Scientist: How does a small protein grip a site that mixes strand backbone, greasy side chains and charges, when every polar group it covers must give up water? Here that site belongs to a DUF2203 domain-containing protein from Pseudomonadota.

The target sequence is: MPFEFRINVCREPRAFSLAEARALFPLVQRITLAAYKELEPVRRRLEAALPASPEIREIERQYETVVRRWVGKMERLGLVVKGLWLVDFDTGDGYLCWKFPELRIGHYHGYQEDFAGRRPLRDIVEELDPDWAHA

The starting minibinder is: GVDLEGNTVTFRFDIPGLSPALRERLAERLQPYSDELQAVADNQEEFERAYERVEREMPSLEAEFERLAAEERRRQ

Modelled complex:
């Protein structure tokens, strides 16, 4: 009979300032790189598998496990996952947007826009001087 | 291993022949991990760090209790 031990934790959702997002970013980047590296051998096995191979379902389960774990970690940090490896930091009026392997949080888009409509963060700060951009 | 879904953390092990006494000892061994996660639950950065640490330690704990269960079986 399997052993289980459960606890409940309570975490609060949040909106980020730019400074808060930047402070968190090294952790986000590290977790994402680790997940990317974990997924690479699984992806290669899936691409190499023969069509209708009996192992495909197991490889797919491994793929889903890595992705779901990464999504969970991002969501526990208060981020919105928009795709693999794409996360948004909610500022209260839009999203600071980051996609691995970009070296920094360099883009922003409003709530009504998506990744394709994101703009350089510098332009947004210069044009709007938003409250979340100040320390 | 350990899994988090929503706000529920589940420690899960499939150890053959885990006796009621060893189940109780395993629960006692997990209590400090539970306490750590609950203590930092309202700080997203600290929670993720603690969760990663807990996640890394679960294979060793499982192996320990697999050995303890095997030792109990030999004495019977």
């Amino acid at each position: 009979m399997p052993f289980e031990f459960r606890i409940n934790v309570c975490r609060e959702p949040r909106a980020f300032s730019l400074a808060e997002a930047r402070a968190l970013f090294p952790l986000v980047q590290r977790i994402t790189l680790a997940a990317y590296k974990e997924l690479e051998p699984v992806r290669r096995r899936l691409e190499a598998a023969l069509p209708a191979s009996p192992e495909i379902r197991e490889i797919e389960r491994q793929y889903e496990t890595v992705v779901r774990r990464w999504v969970g970690k991002m969501e526990r940090l208060g981020l919105v996952v928009k795709g693999l490896w794409l996360v948004d930091f909610d500022t209260g009026d839009g999203y600071l947007c980051w996609k691995f392997p970009e070296l920094r949080i360099g883009h922003y888009h409003g709530y009504q826009e998506d990744f394709a409509g994101r703009r350089p963060l510098r332009d947004i700060v210069e044009e709007l001087d938003p409250d979340w951009a100040h320390a | 291993g350990v899994d988090l879904e929503g706000n529920t953390v589940t420690f899960r092990f499939d150890i053959p022949g885990l006796s009621p006494a060893l189940r109780e000892r395993l629960a006692e061994r997990l209590q400090p991990y539970s306490d750590e996660l609950q203590a930092v639950a309202d700080n997203q950065e600290e929670f993720e760090r603690a969760y990663e640490r807990v996640e890394r330690e679960m294979p060793s704990l499982e192996a320990e209790f697999e050995r303890l269960a095997a030792e109990e079986r030999r004495r019977q």

Colleague: The binder's second strand pairs with a strand near the target's N terminus, its first helix covers that strand's hydrophobic side chains, and its second helix meets the target's helices. All structures and outcomes here are computed, not measured. Each candidate is compared with the template, the best binder so far.

Scientist: Binder Arg12 forms a salt bridge with target Glu4 but lies near the like charge of target Arg6. What does Arg12Gln do?

Colleague: Predicted affinity decreases, and the model finds no reliable placement for the binder. The salt bridge probably gives more than the repulsion takes away.

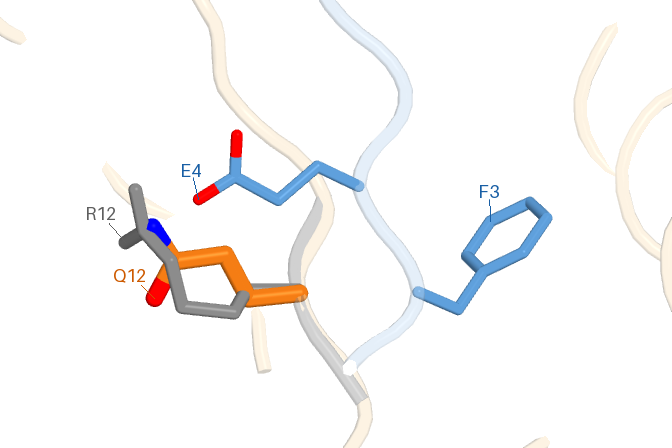
Arg12Gln beside target Phe3 and Glu4, with the old side chain gray, the new one orange and target residues blue. In every panel, a dashed line is a polar contact in that particular model; the text goes by what most predictions agree on, which may be fewer bonds.

Scientist: Binder Phe13 shares backbone hydrogen bonds with target Phe3 and rests against its ring. How does Phe13His fare?

Colleague: It ranks lower, with an uncertain binding mode. Histidine keeps a ring, but a smaller, polar one that likely suits this greasy spot less well.

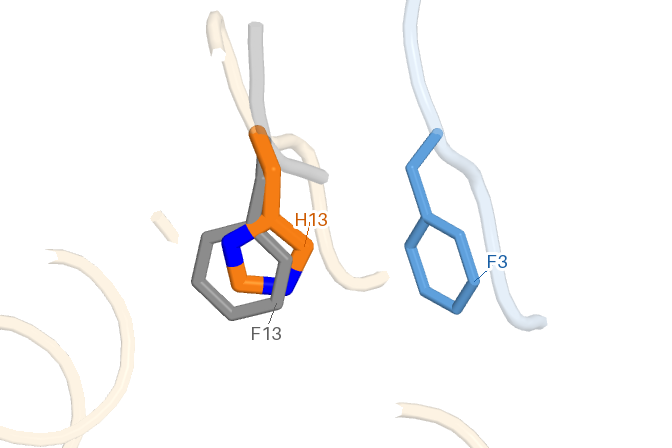
Phe13His next to target Phe3.

Scientist: Consider Thr8Glu/Gln38Ile/Glu48Leu. Binder Thr8 and Gln38 hydrogen-bond to target Asn8, while Glu48 touches target Lys73 and Leu77 and pairs with target Arg76.

Colleague: This candidate underperforms in silico and has no dependable structure. Several polar interactions are disturbed together, so no single mutation can be blamed.

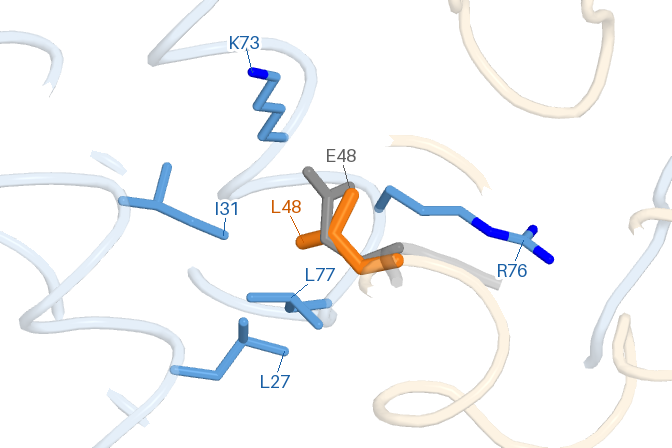
Glu48Leu among target Lys73, Arg76 and Leu77.

Scientist: What about Ser34Ile/Gln38Ala/Gln44Glu? Binder Ser34 touches target Phe5 and Ile7, and Gln38 bonds to target Asn8. Gln44 bonds to the backbone of target Glu12 and Gly78 and lies against target Arg14 and Leu77.

Colleague: It is predicted to bind much more weakly, and its position is unresolved. Isoleucine may crowd the space that serine fits, or glutamate may sit poorly beside backbone carbonyls.

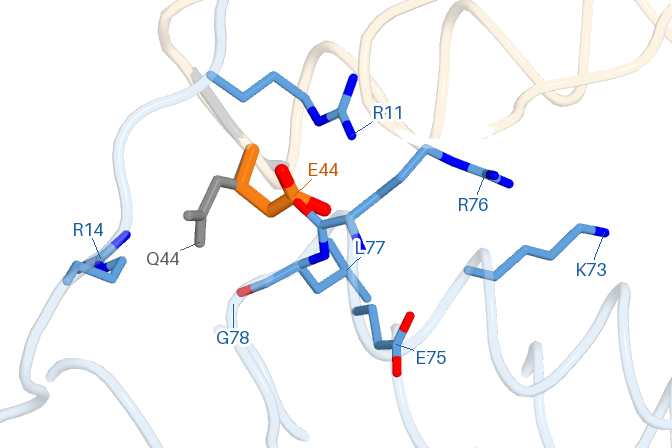
Gln44Glu near target Arg14, Leu77 and Gly78.

Scientist: Back at the binder ring that meets target Phe3, what happens with Phe13Met?

Colleague: By the model it is less likely to bind, and no clear arrangement emerges. Methionine is hydrophobic but flexible, so phenylalanine's flat, rigid shape seems to matter as well as its greasiness.

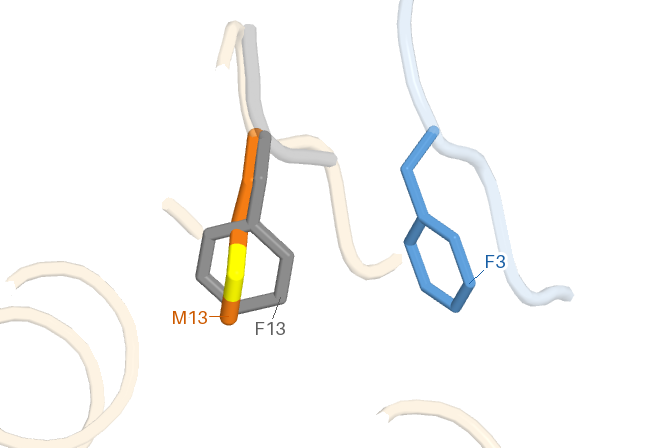
Phe13Met beside target Phe3.

Scientist: Take Leu4Met/Thr10Met/Phe47Lys. Binder Leu4 touches target Arg76, Thr10 touches target Glu4 and Arg6, and Phe47 lies against target Val9, Arg11 and Arg76.

Colleague: The candidate ranks lower, without a trustworthy complex. Trading a ring for a positive charge between target arginines is a plausible cause, though either methionine could contribute.

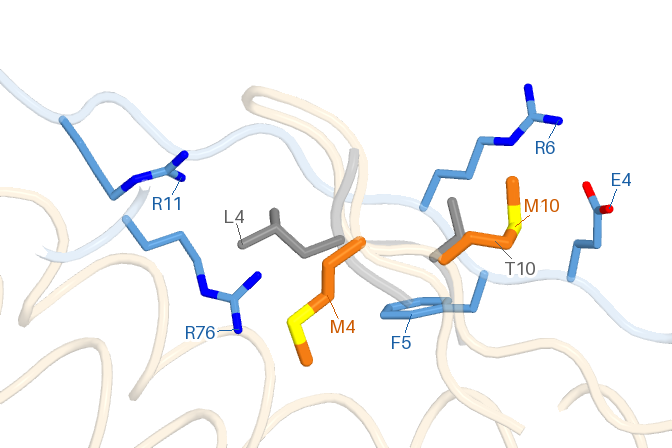
Thr10Met and Leu4Met with target Glu4, Arg6 and Arg76.

Scientist: Binder Arg23 hydrogen-bonds to the backbone of target Met1 and Pro2 and leans on target Met1 and Phe3. How does Arg23Phe compare?

Colleague: Predicted affinity falls, and the docking becomes uncertain. A phenyl ring can offer packing but cannot donate those hydrogen bonds, which may hold down the target's chain end.

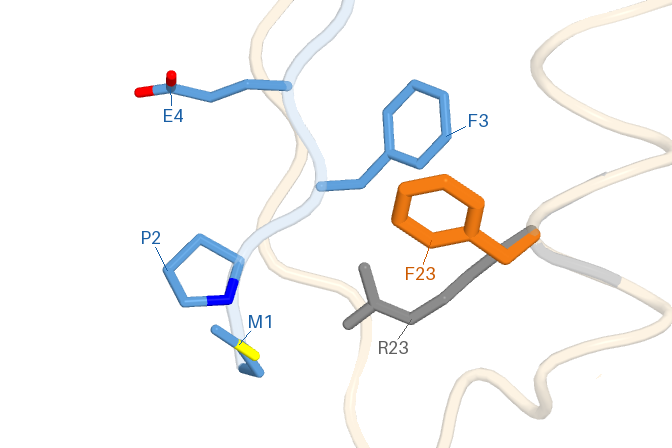
Arg23Phe near target Met1, Pro2 and Phe3.

Scientist: And Phe13Leu/Gln38Asn/Gln44Ile? These binder positions meet target Phe3, target Asn8, and the patch around target Arg14 and Leu77, respectively.

Colleague: It underperforms in silico. Leu13 keeps the backbone pairing and contact with target Phe3, but Asn38 only grazes the target strand. Ile44 gives up the side-chain hydrogen bonds and settles against target Ile31, Lys73 and Leu77. Binder Asn7 gains a bond to target Glu75, while binder Arg23 loses its bond to target Pro2 and Glu48 slips off target Lys73. The new contacts apparently fail to repay the losses.

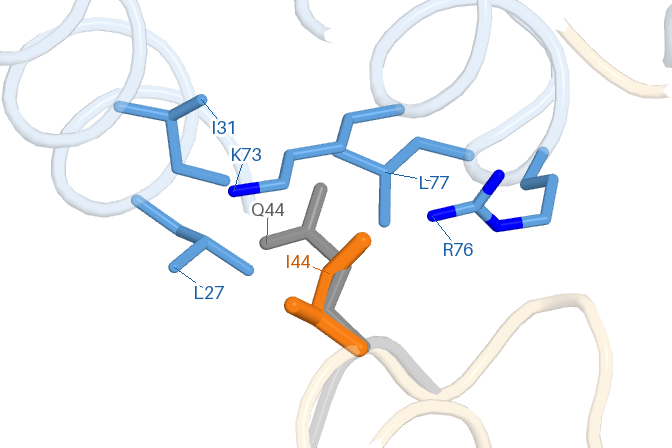
Gln44Ile among target Ile31, Lys73 and Leu77.

Scientist: Binder Phe11 pairs with the backbone of target Phe5 and packs against it, and Leu37 touches target Ile7. What comes of Phe11Tyr/Leu37Gln?

Colleague: Weaker binding is predicted, with no settled orientation. Both mutations bring polar groups into hydrophobic packing, where they may lose water without finding partners.

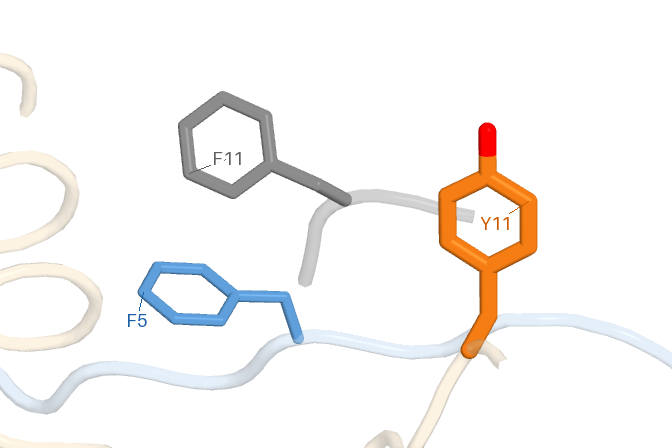
Phe11Tyr beside target Phe5.

Scientist: Binder Thr10 sits against target Glu4 and Arg6. What is the effect of Thr10Asp?

Colleague: It ranks far lower, and the model cannot place it with confidence. Aspartate could pair with the arginine, but it may be repelled by the glutamate. It also favors strands much less than branched threonine does, which could loosen the backbone pairing.

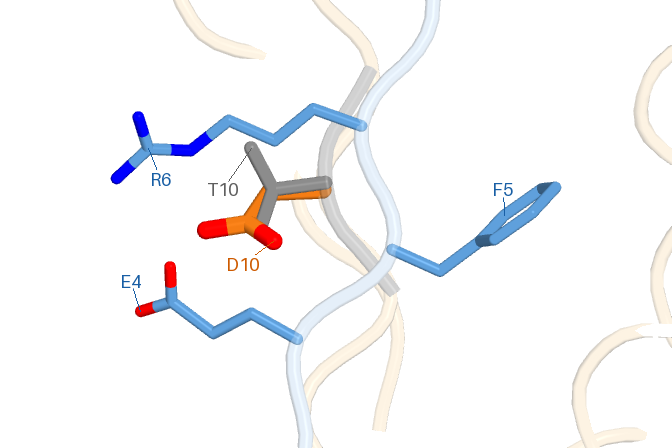
Thr10Asp facing target Glu4, Phe5 and Arg6.

Scientist: How about Glu48Leu/Glu55Gly? Binder Glu48 has the salt bridge to target Arg76, and Glu55 has no lasting target contact.

Colleague: Predicted affinity is about the same, so the template stays. Leu48 loses the bridge but still touches target Lys73 and Leu77, and Gly55 remains out of contact. Binder Asn7 and Ala41 gain hydrogen bonds to target Arg76, and binder Leu4 reaches target Gly72, which may compensate.

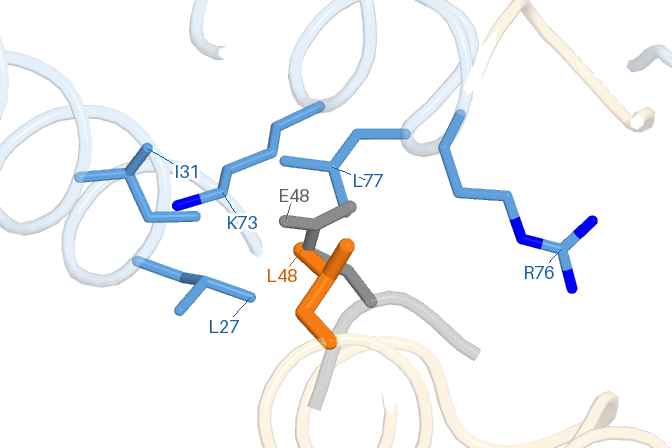
Glu48Leu with target Lys73, Arg76 and Leu77.

Scientist: Binder Leu4 rests on target Arg76, and Glu45 on target Leu24. What does Leu4His/Glu45Val do?

Colleague: It is predicted to bind more tightly and becomes the template. His4 still lies against target Arg76, Val45 meets target Leu27, and the backbone of binder Ala41 gains a hydrogen bond to target Arg11. Valine probably suits a leucine patch better than a carboxylate does, but the histidine may share the credit.

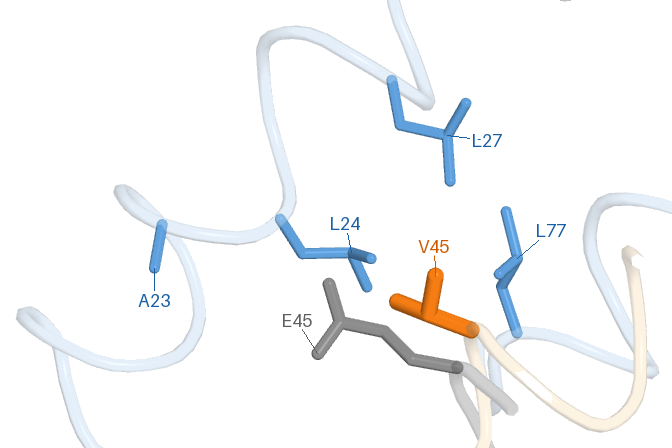
Glu45Val near target Leu24, Leu27 and Leu77.

Scientist: On that template, what about Phe11Leu/Phe13Ile/Ser34Tyr? The binder's phenylalanines meet target Phe5 and Phe3, and Ser34 touches target Ile7.

Colleague: The model makes it far less likely to bind and gives no credible complex. Removing both rings while putting a bulky one in place of serine plausibly spoils the fit along the target strand.

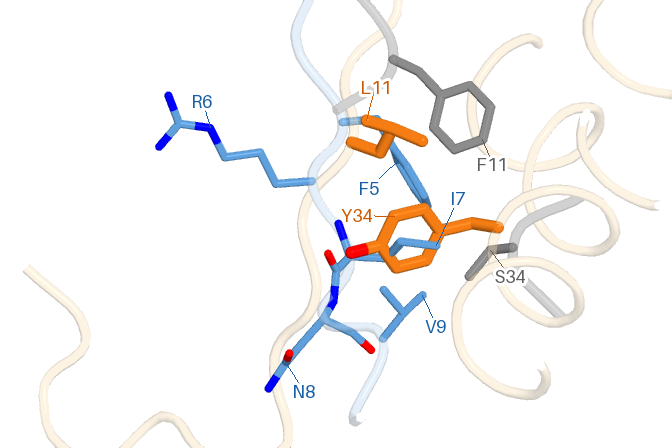
Phe11Leu and Ser34Tyr along target Phe5 and Ile7.

Scientist: Binder Gln44 now touches target Leu77 and hydrogen-bonds to its backbone. How does Gln44Pro fare?

Colleague: It outperforms the template in silico and replaces it. Pro44 keeps the contact with target Leu77 but loses the hydrogen bond, so the contacts do not explain the gain. Proline often fits near the start of a helix, as here, and may stiffen it in a way that glutamate or isoleucine would not.

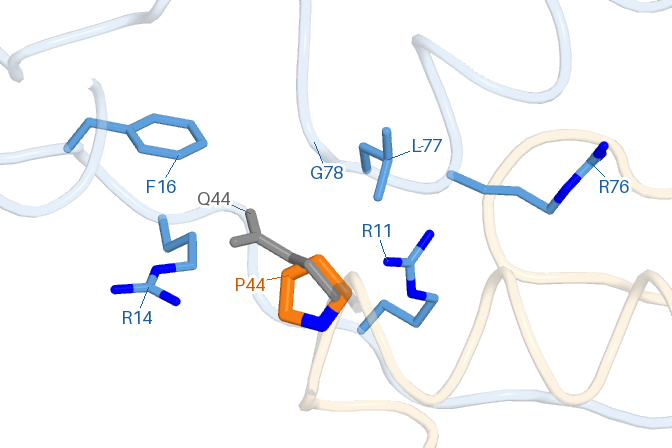
Gln44Pro near target Arg14 and Leu77.

Scientist: Consider His4Tyr/Leu26Gly/Leu30Tyr. Binder His4 touches target Arg76, Leu26 touches target Phe3, and Leu30 touches target Phe3 and Phe5.

Colleague: Predicted affinity drops sharply. Tyr4 hardly reaches target Arg76, Gly26 makes no steady contact, and Tyr30 keeps only target Phe5. Binder Val9 also loses its packing against target Ile7, though binder Thr8 gains a bond to target Asn8 and Asp14 touches target Pro2. Uncovering target Phe3 is a likely cost, and glycine may weaken the helix.

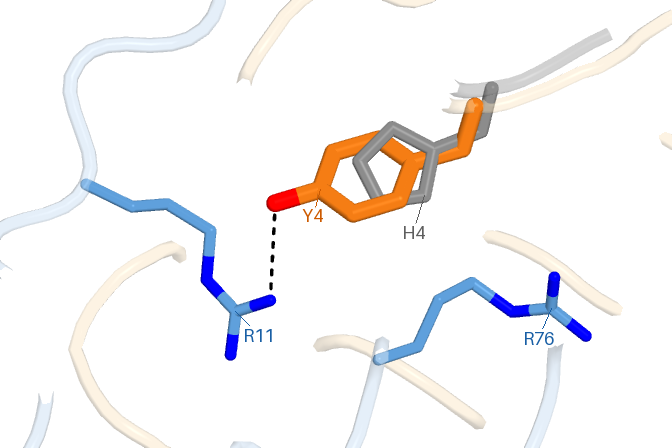
His4Tyr beside target Arg11 and Arg76.

Scientist: Binder Glu48 now forms salt bridges with target Lys73 and Arg76 and touches target Leu77. What does Glu48Leu do alone?

Colleague: It ranks about level, and the template keeps its glutamate. Leu48 packs against all three residues, binder His4 gains a hydrogen bond to target Arg76, and binder Pro44 touches target Arg14. Packing seems able to stand in for the bridges, which points suspicion at the other mutations in Thr8Glu/Gln38Ile/Glu48Leu.

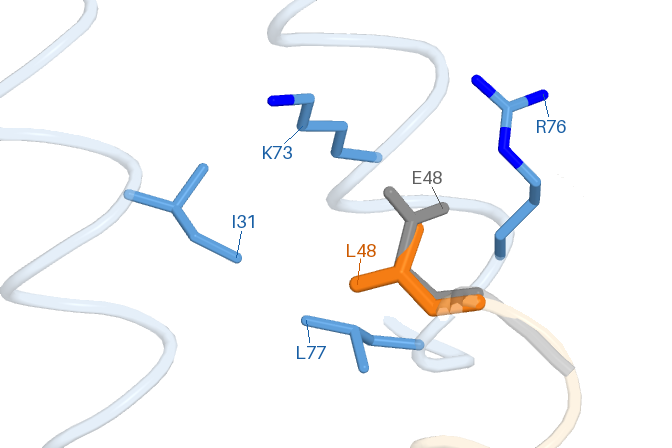
Glu48Leu against target Lys73, Arg76 and Leu77.

Scientist: What about Gln38Lys/Asp42Asn/Tyr51Phe? Binder Gln38 bonds to the backbone of target Asn8, Asp42 has no stable contact, and Tyr51 lies against target Arg76.

Colleague: Predicted affinity increases, making this the template. Lys38 only brushes the target strand, Phe51 stays on target Arg76, and Asn42 hydrogen-bonds to the backbone of target Cys10 and Glu12. Unlike aspartate, asparagine can donate to backbone carbonyls, a likely benefit, although none of these mutations is tested alone.

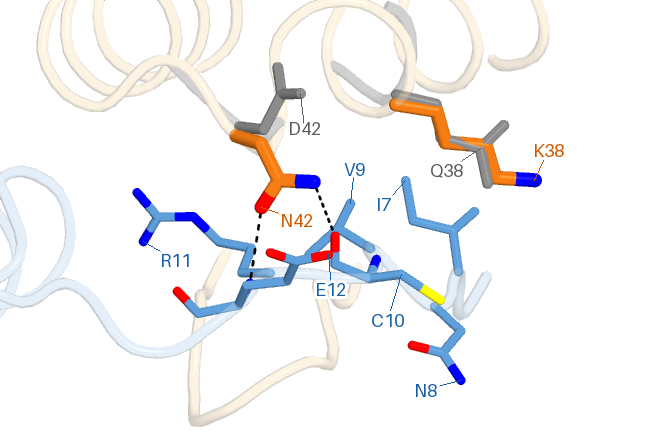
Gln38Lys and Asp42Asn along target Asn8, Cys10 and Glu12.

Scientist: Which design is best overall?

Colleague: That one, which carries Leu4His/Gln38Lys/Asp42Asn/Gln44Pro/Glu45Val/Tyr51Phe. It ranks far higher than the starting binder, and its interface is predicted with confidence.

Its sequence is: GVDHEGNTVTFRFDIPGLSPALRERLAERLQPYSDELKAVANNPVEFERAFERVEREMPSLEAEFERLAAEERRRQ

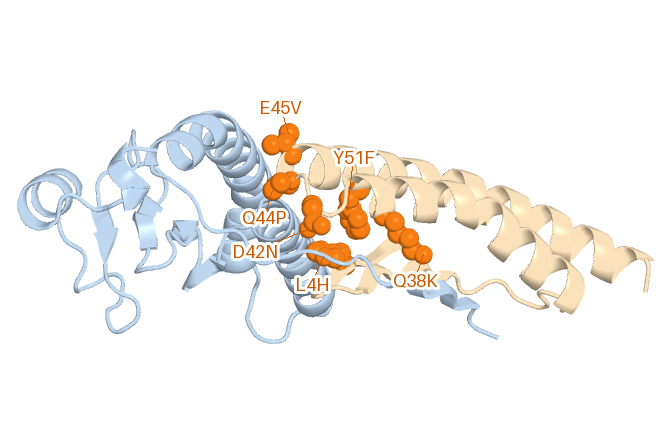
The whole final complex, with the target pale blue, the binder pale orange and side chains that differ from the start as orange spheres.

Scientist: So what does this target want from a binder?

Colleague: The predictions favor backbone pairing through binder Asn7, Val9, Phe11 and Phe13, with hydrophobic cover for target Phe3, Phe5 and Ile7. That means phenylalanine at binder position 13 and probably 11, leucines at 26 and 30, and probably a small residue at 34. They also favor binder Thr10 in the strand, Arg12 opposite target Glu4, and Arg23 bonding to the target's N-terminal backbone.

Around the binder's second helix, they favor proline at 44 and, on evidence from combined mutations, a hydrogen-bond donor at 42, a small hydrophobic residue at 45, and rings at 4, 47 and 51 against target Arg76. Binder position 48 accepts glutamate or leucine, and the hydrogen bond from Gln38 appears dispensable.

The predictions argue against aspartate at binder position 10, against giving up either arginine, and, less directly, against lysine at 47. They also disfavor adding polar groups to, or stripping side chains from, the cluster around the target's phenylalanines.